Interviewer: What is the target?

Designer: A Cds6 C-terminal domain-containing protein from Gammaproteobacteria, possibly just one domain of it.

Interviewer: The target's sequence is: MLRYCALILFLFMSGPLYASDACSGSTEEKLQCHSGEVKDFLRRWVRAWGDGDIDTYLSLYTTARSPREDLTSEEWIQHRRARIGPGKEIELNLKLESMGLEDSGIFDVIFMQQYRSAAFQDEVRKRLFLLRDGQELRIWKEEILP

The starting binder, a 72-residue minibinder, is: MEYDATIEKDPEDGEVYLVIRDGDEVVLRMKLTKSIDPSKPNVSYYYNDDGNLLAVAERKGNTVYLTEYIDQ

Modelled complex:
């Protein structure tokens, strides 16, 4: 049955219905089904950081652990608050290199990041691991790659 | 980031498509053909109608990676 038809039917019934993930099949098929959602997540992450919207930026991360192995959550948050905020807008561009999905359901995304501010620019390869937290994706681990 | 290009599986027909959007509007939707080389069973190749390779999916252990070649 069409996804739209089923969604319309559920929305018209009384009360909220708990929608299950419509993506099914092999891990390859699930990855392809979710690929748009992952790209949308990356656009939100880029926009929040580039605009200096630190609250939205931090909301895209899990609160359960630090995304960096070498920092506590508090150290990582302080580091980001010092660098992201009003008056600290930047140009940020991502070139997606690969998108992975583990059988466990964790996304493994690799991209080249180009960063430019008034005083500084660089280019780094990054890896983000995303997990499903309720209805939303959140970053639980972030790595800089060689 | 002018256009959004995504490789999507349509759950209704089970086929894989290249979908290009301008904002919310789909401006191109093209069915891709999946091909598997028997010598590399963990790798799937996705081609357009012109025979151009647009994506590769590769299983490495417990993870599947998708690489897209959607330039120009």
């Amino acid at each position: 049955m069409l996804r739209y038809c089923a969604l319309i039917l559920f929305l018209f019934m009384s009360g909220p219905l708990y929608a299950s993930d419509a993506c099914s099949g092999s891990t390859e098929e699930k990855l392809q089904c979710h690929s748009g959602e992952v790209k949308d997540f990356l656009r939100r992450w880029v926009r929040a950081w580039g605009d200096g919207d630190i609250d939205t930026y931090l909301s895209l991360y899990t609160t359960a652990r630090s995304p960096r192995e070498d920092l506590t959550s508090e150290e990582w948050i302080q580091h980001r608050r010092a660098r992201i905020g009003p008056g600290k807008e930047i140009e940020l561009n991502l070139k997606l290199e690969s998108m992975g999905l583990e059988d466990s359901g964790i996304f493994d995304v690799i991209f080249m990041q180009q960063y430019r501010s008034a005083a500084f620019q660089d280019e780094v390869r990054k890896r983000l691991f995303l997990l499903r937290d309720g209805q939303e994706l959140r970053i639980w681990k972030e790595e800089i790659l060689p | 980031m002018e256009y959004d290009a995504t490789i999507e599986k349509d759950p209704e027909d089970g086929e894989v498509y290249l979908v290009i959007r301008d904002g919310d509007e789909v401006v191109l939707r093209m069915k891709l053909t999946k091909s598997i080389d028997p010598s590399k069973p963990n790798v799937s190749y996705y081609y357009n109608d012109d025979g151009n390779l647009l994506a590769v999916a590769e299983r490495k252990g417990n993870t599947v990676y998708l690489t897209e070649y959607i330039d120009q």

Where do they meet?

Designer: The target offers a helical stretch from T27 to R43, strand residues including E97 to E102, and loop residue D103. Binder strand 1 runs along the helical part, while strand 7 pairs with the target's backbone at M99 and L101. All structures and binding outcomes here are computed, and none has been measured.

Interviewer: The first round edits the binder with T6D, P11W and Y46N. Does it gain or lose affinity?

Designer: It is predicted to lose affinity. D6 forms salt bridges with target K39 and R43, and W11 reaches target A22 and C33. But N46 gives up the tyrosine's hydrogen bonds to target E28 and Q32, which may outweigh those gains. The starting design stays.

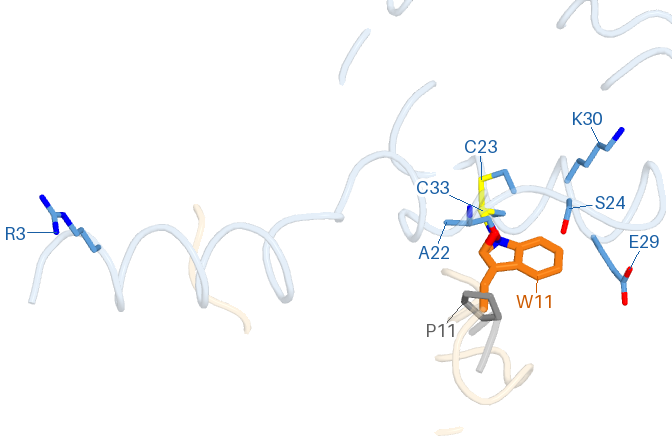
P11W near target A22, C23 and C33, with the old side chain gray, the new one orange and target residues blue. The close-ups each come from a single predicted structure, whose polar contacts are dashed; a bond that most other predictions lack is treated as absent in the text.

Interviewer: Would I7V, K9M and E12K make the binder better?

Designer: Probably, yes, by the predictions, and this becomes the best design so far. M9 keeps the lysine's packing on target E29 and Q32, adding C33 and a backbone hydrogen bond to Q32. An uncharged chain may settle there more easily. V7 retains the backbone bond to target S35, and position 12 makes no lasting contact.

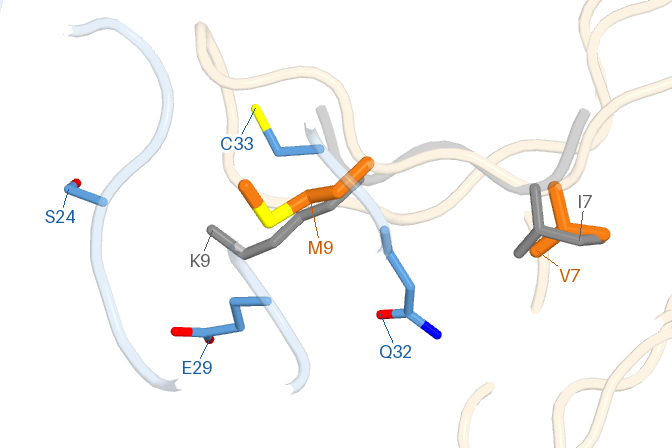
K9M and I7V, with target E29, Q32 and C33.

Interviewer: With K34I, R59L and T63I, is it a weaker or stronger partner?

Designer: Much weaker, it appears, with no reliable modelled complex. Hydrophobic residues cannot replace the salt bridges from K34 to target E28 and R59 to target D103. T63's packing against target G100 to E102 is also at stake. We keep none of them.

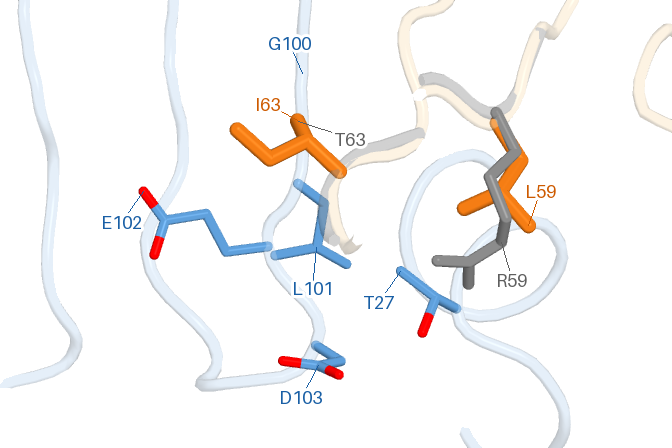
T63I and R59L near target G100 to D103.

Interviewer: Explain what E8M, K34T and V64E do to binding.

Designer: They severely impair predicted binding, leaving no trustworthy placement, and are dropped. V64 normally nestles against target T27, E28 and L31, so glutamate would probably crowd a negative charge against E28. K34's salt bridge goes too, while E8 has little contact to lose.

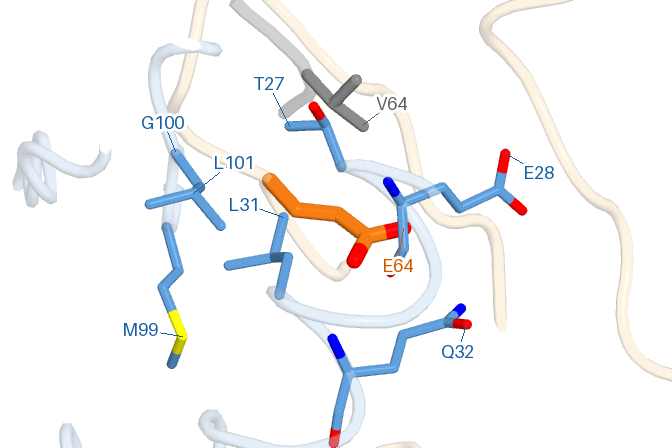
V64E overlaid on the earlier pose, near target T27, E28 and L31.

Interviewer: Does affinity rise or fall with D4L, V16M and S44Q?

Designer: Predicted affinity falls sharply, so the best design so far stands. L4 trades a salt bridge with target R43 for packing on K39, and M16 meets target Q32. Meanwhile Q44, K34 and Y46 all lose their bonds to target E28. The longer glutamine may disrupt that cluster.

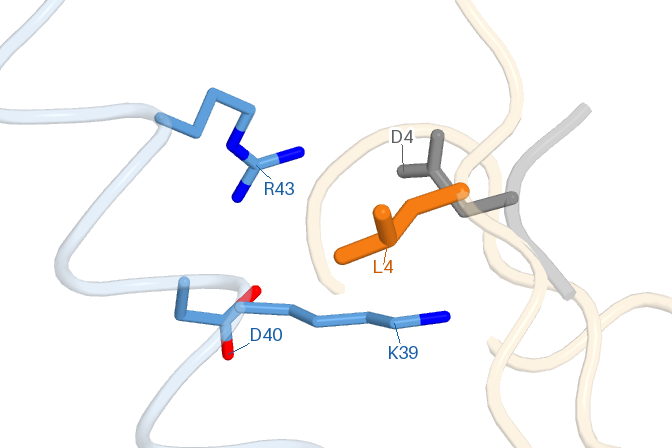
D4L beside target K39, D40 and R43.

Interviewer: Would R59Y, T63S and E68H improve it?

Designer: Probably not; it looks far worse, with no convincing predicted arrangement. The edits remove two salt bridges, R59 to target D103 and E68 to target K39, and serine offers less packing surface than threonine. All are discarded.

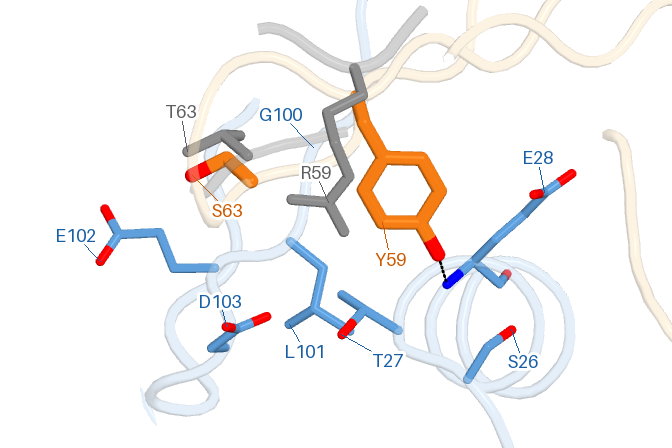
T63S and R59Y, with target T27 and G100 to D103.

Interviewer: Do R29K and S44D make a weaker or stronger partner?

Designer: Stronger, the models suggest, and both are carried forward. The contacts don't explain it. Binder position 29 stays clear of the target, D44 replaces a hydrogen bond to target E28 with packing against that like charge, and K34 loses its bridge to E28.

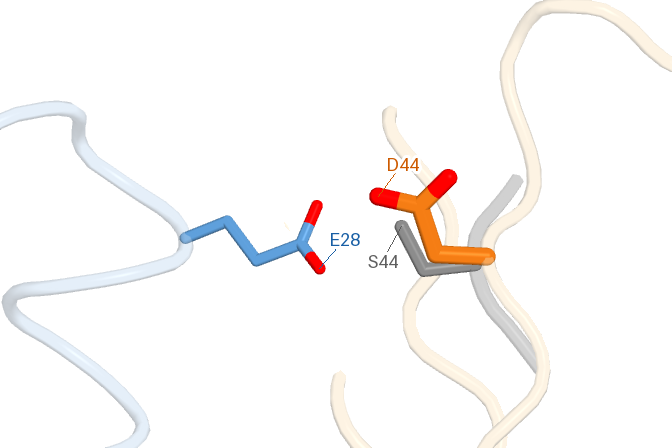
S44D next to target E28.

Interviewer: What do V7I, D44S and D71A do to binding?

Designer: They impair it in the prediction and are set aside. S44 and K34 regain their bonds to target E28, I7 keeps the backbone bond to target S35, and position 71 has no regular partner. Restoring attractive-looking contacts need not improve a design.

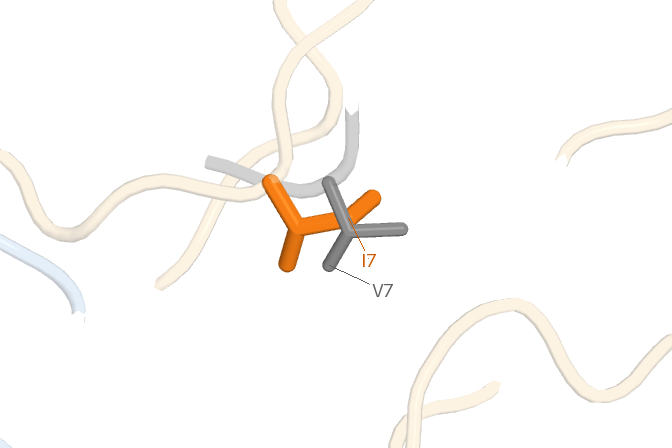
V7I, with no target residue near enough to draw.

Interviewer: Is affinity gained or lost with R59I and N62L?

Designer: Predicted affinity drops steeply, and the complex becomes uncertain. Both original residues hold target D103, R59 by charge and N62 through its backbone. Isoleucine cannot form that bridge, and leucine may disfavor a turn that asparagine allows. Neither stays.

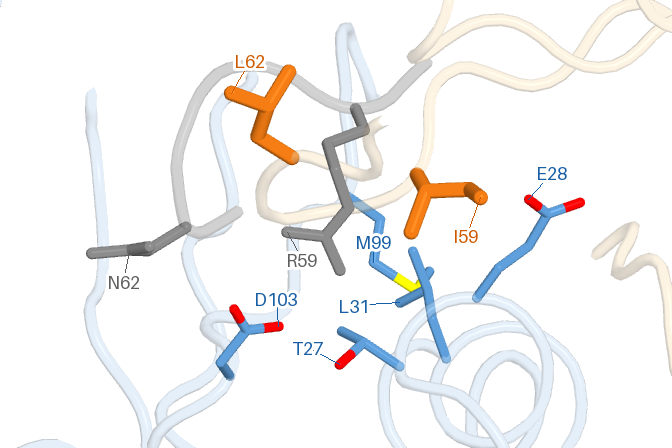
N62L and R59I superimposed on the earlier pose, near target T27 and D103.

Interviewer: Would D4I, M30Q and V43T make it better?

Designer: Probably, yes; the prediction makes this the best design so far. D4 only grazes target R43 by this stage, whereas I4 packs against it, plausibly using the arginine's hydrocarbon stem. Binder positions 30 and 43 make no consistent contact, though they could contribute indirectly.

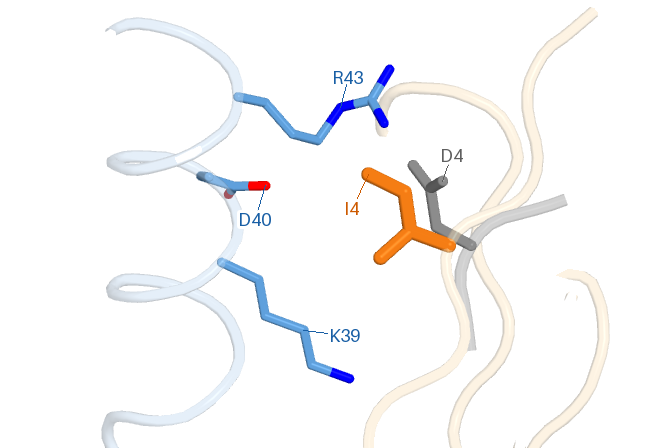
D4I beside target K39, D40 and R43.

Interviewer: Is the E2K, N62L and E68N variant weaker or stronger?

Designer: Far weaker, it appears, with no dependable modelled fit. E2 and E68 normally pair with target R43 and K39. Both bridges are removed, and K2 could repel R43. N62L again alters the loop that holds target D103. We pass on these.

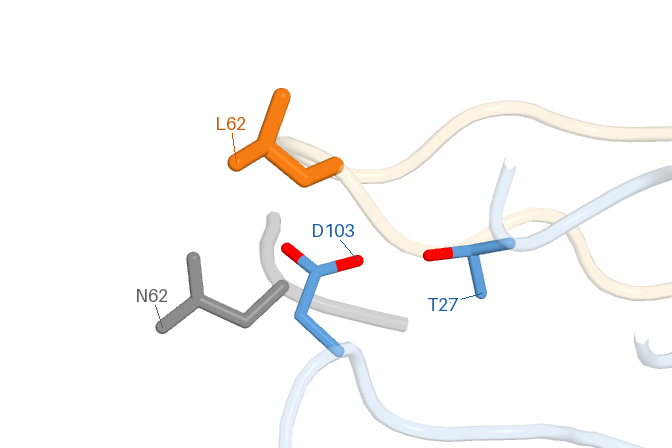
N62L placed on the earlier pose, near target T27 and D103.

Interviewer: Explain the effect of I4S, M9K and D44S.

Designer: They weaken computed binding and aren't kept. K9 gains a salt bridge with target E29, and the bonds from S44 and K34 to target E28 return. But little S4 hardly reaches target R43, so lost packing may be part of the cost.

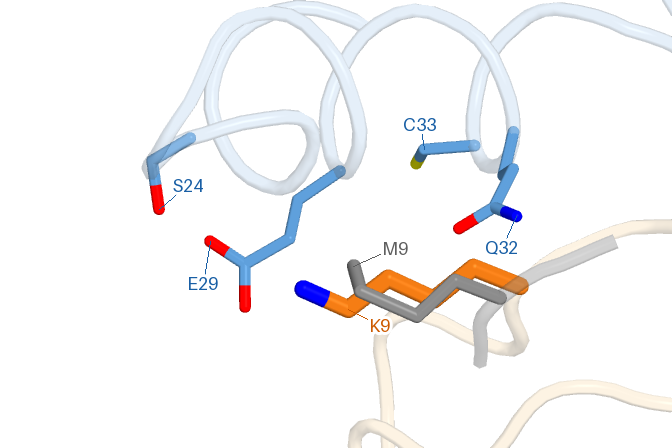
M9K near target E29, Q32 and C33.

Interviewer: Do Y46F, V64D and E68K gain or lose affinity?

Designer: They are predicted to lose a great deal, with no credible complex, so we leave them. F46 lacks the hydroxyl for bonding to target E28 and Q32. D64 would put an acid beside target E28, and K68 a positive charge beside target K39. Any of these could hurt.

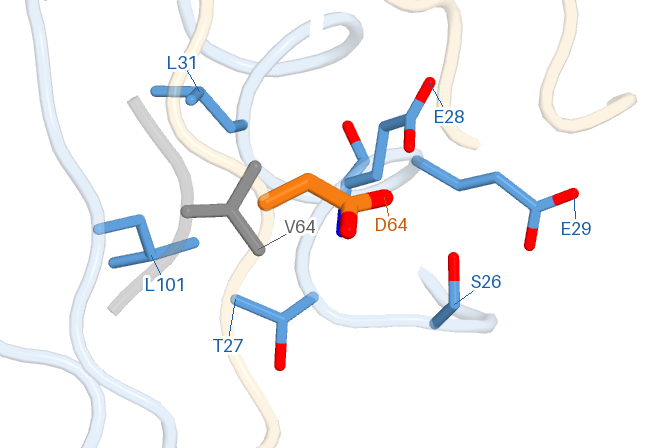
V64D overlaid on the earlier pose, near target T27, E28 and L31.

Interviewer: Would I4L, E8L and Y65W improve the binder?

Designer: Probably, yes, according to the models, and all three join the best design so far. Y65 touches target G100 and hydrogen-bonds to D108; the broader W65 covers target S98, M99, G100, D108, I110 and R127. L4 packs on both target K39 and R43, L8 remains peripheral, and binder R21 gains a bridge to target D40. The wider packing probably helps.

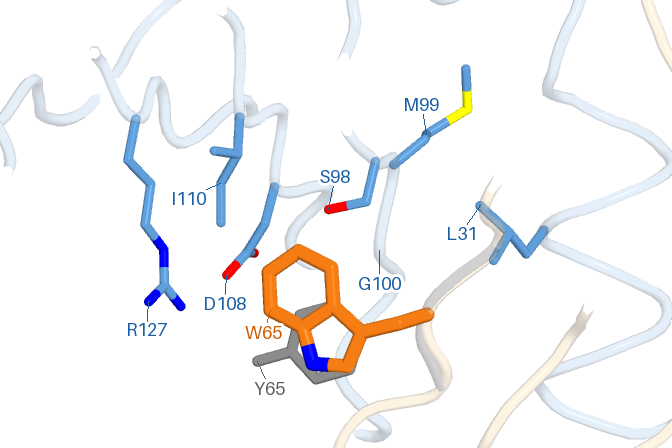
Y65W among target S98, M99, G100, D108, I110 and R127.

Interviewer: Do A57L, L66F and I70V give a weaker or stronger partner?

Designer: Weaker, by prediction, so they go. L57 loses alanine's contact with target E28, and F66 loses packing on target L31. The binder shifts: V70 bonds to target K95, strand 1 rearranges its hydrogen bonds, and L4 leaves target K39 and R43. Extra bulk may force that movement.

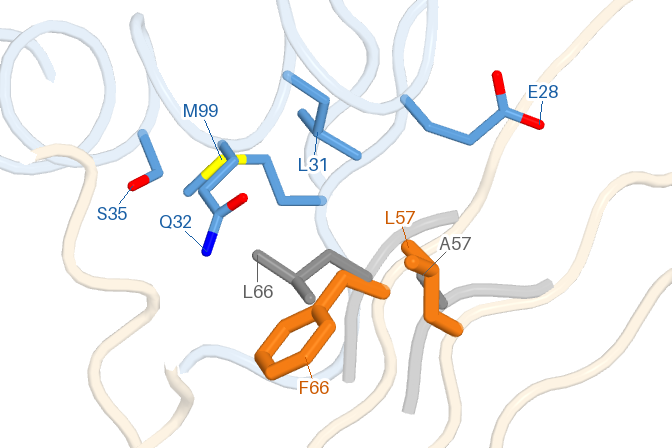
L66F and A57L near target E28, L31, Q32 and M99.

Interviewer: What do L4D, A57V and W65Y do to binding?

Designer: They reduce modelled binding and aren't adopted. D4 bridges to target R43 but sits near negatively charged D40. V57 packs on target Q32 instead of E28, and Y65 packs only on target G100. That fits a preference for tryptophan's coverage, without isolating it.

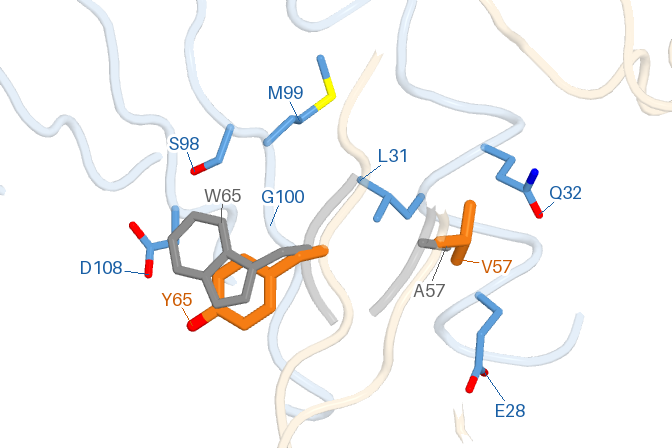
W65Y and A57V, with target E28, Q32, G100 and D108.

Interviewer: Does affinity rise or fall with M9H, W65E and L66W?

Designer: It falls heavily in the prediction, and the binder's placement is unreliable. H9 replaces a flexible packing residue, E65 swaps the broad ring for an acid near target D108, and W66 may be too big beside target L31. None is retained.

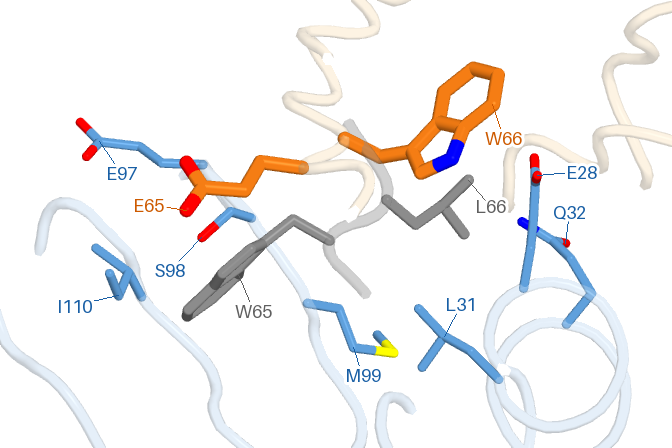
W65E and L66W near target L31, S98, M99 and I110.

Interviewer: Would T6D and I70Q make it better?

Designer: Probably not; the prediction looks far worse, and both are dropped. D6 forms a salt bridge with target K39 but loses threonine's packing on S35, while L4 loses its contact with K39. Q70 gives up only a glancing touch. The bridge may disturb packing, though these changes hardly explain so large a decline.

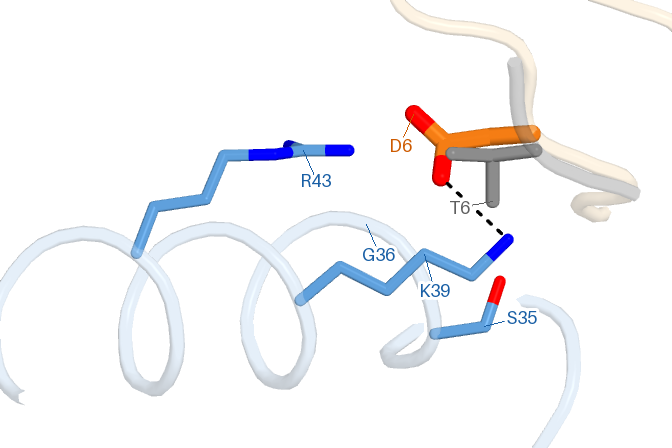
T6D beside target S35, G36, K39 and R43.

Interviewer: With T6Y, L8D and N62Y, is it weaker or stronger?

Designer: Much weaker, it appears, with no well-defined predicted complex. Y6 may crowd target S35 and K39, D8 adds charge near the helix, and Y62 may strain the loop at target D103. These are discarded too.

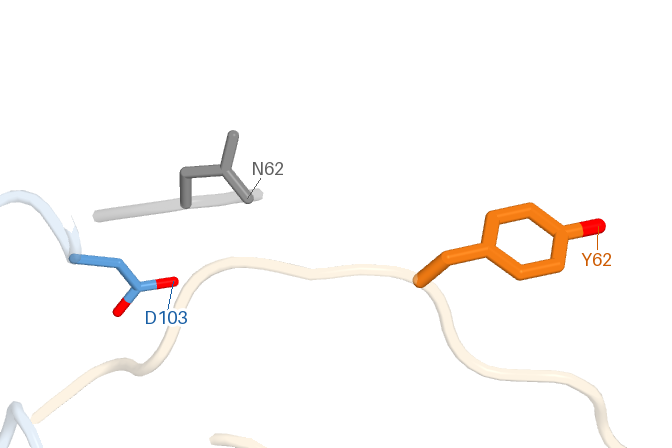
N62Y superimposed on the earlier pose, near target D103.

Interviewer: Which design comes out best overall?

Designer: The one from the round with I4L, E8L and Y65W. It also carries I7V, K9M, E12K, R29K, M30Q, V43T and S44D. It has a confidently modelled interface and is predicted to bind far better than the start.

Its sequence is: MEYLATVLMDPKDGEVYLVIRDGDEVVLKQKLTKSIDPSKPNTDYYYNDDGNLLAVAERKGNTVWLTEYIDQ

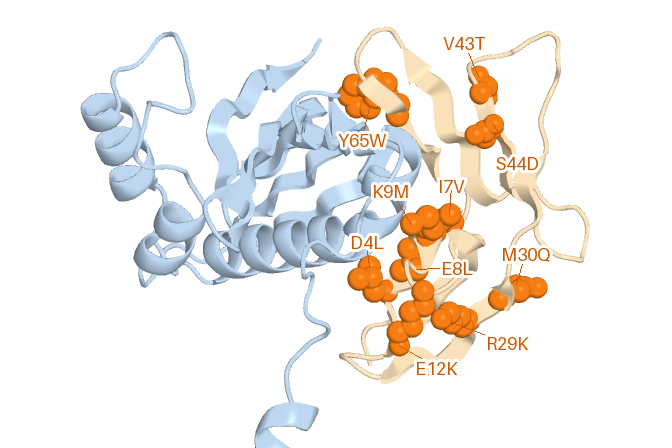
The final complex, with the target pale blue, the binder pale orange and side chains that differ from the start as orange spheres.

Interviewer: What does this target want from a binder?

Designer: The predictions favor backbone hydrogen bonds from binder positions 5, 7 and 9 to the helix, and from 62, 64 and 66 to target D103, L101 and M99. Around them they favor hydrophobic packing: leucine or isoleucine at 4 by target R43, methionine at 9 by C33, and tryptophan at 65 across the target's strands. Binder T6, A57, V64 and L66 seem best left at their present size, and Y46 with its hydroxyl. Salt bridges from binder E2, R59 and E68 to target R43, D103 and K39 look worth keeping, as does asparagine at 62. Aspartate at 44 is favored for unclear reasons.

The predictions discourage acids at binder positions 6 and 64, extra bulk at 57 and 66, and trading packing for a new salt bridge. Since every round combines edits, each single-position preference remains an inference.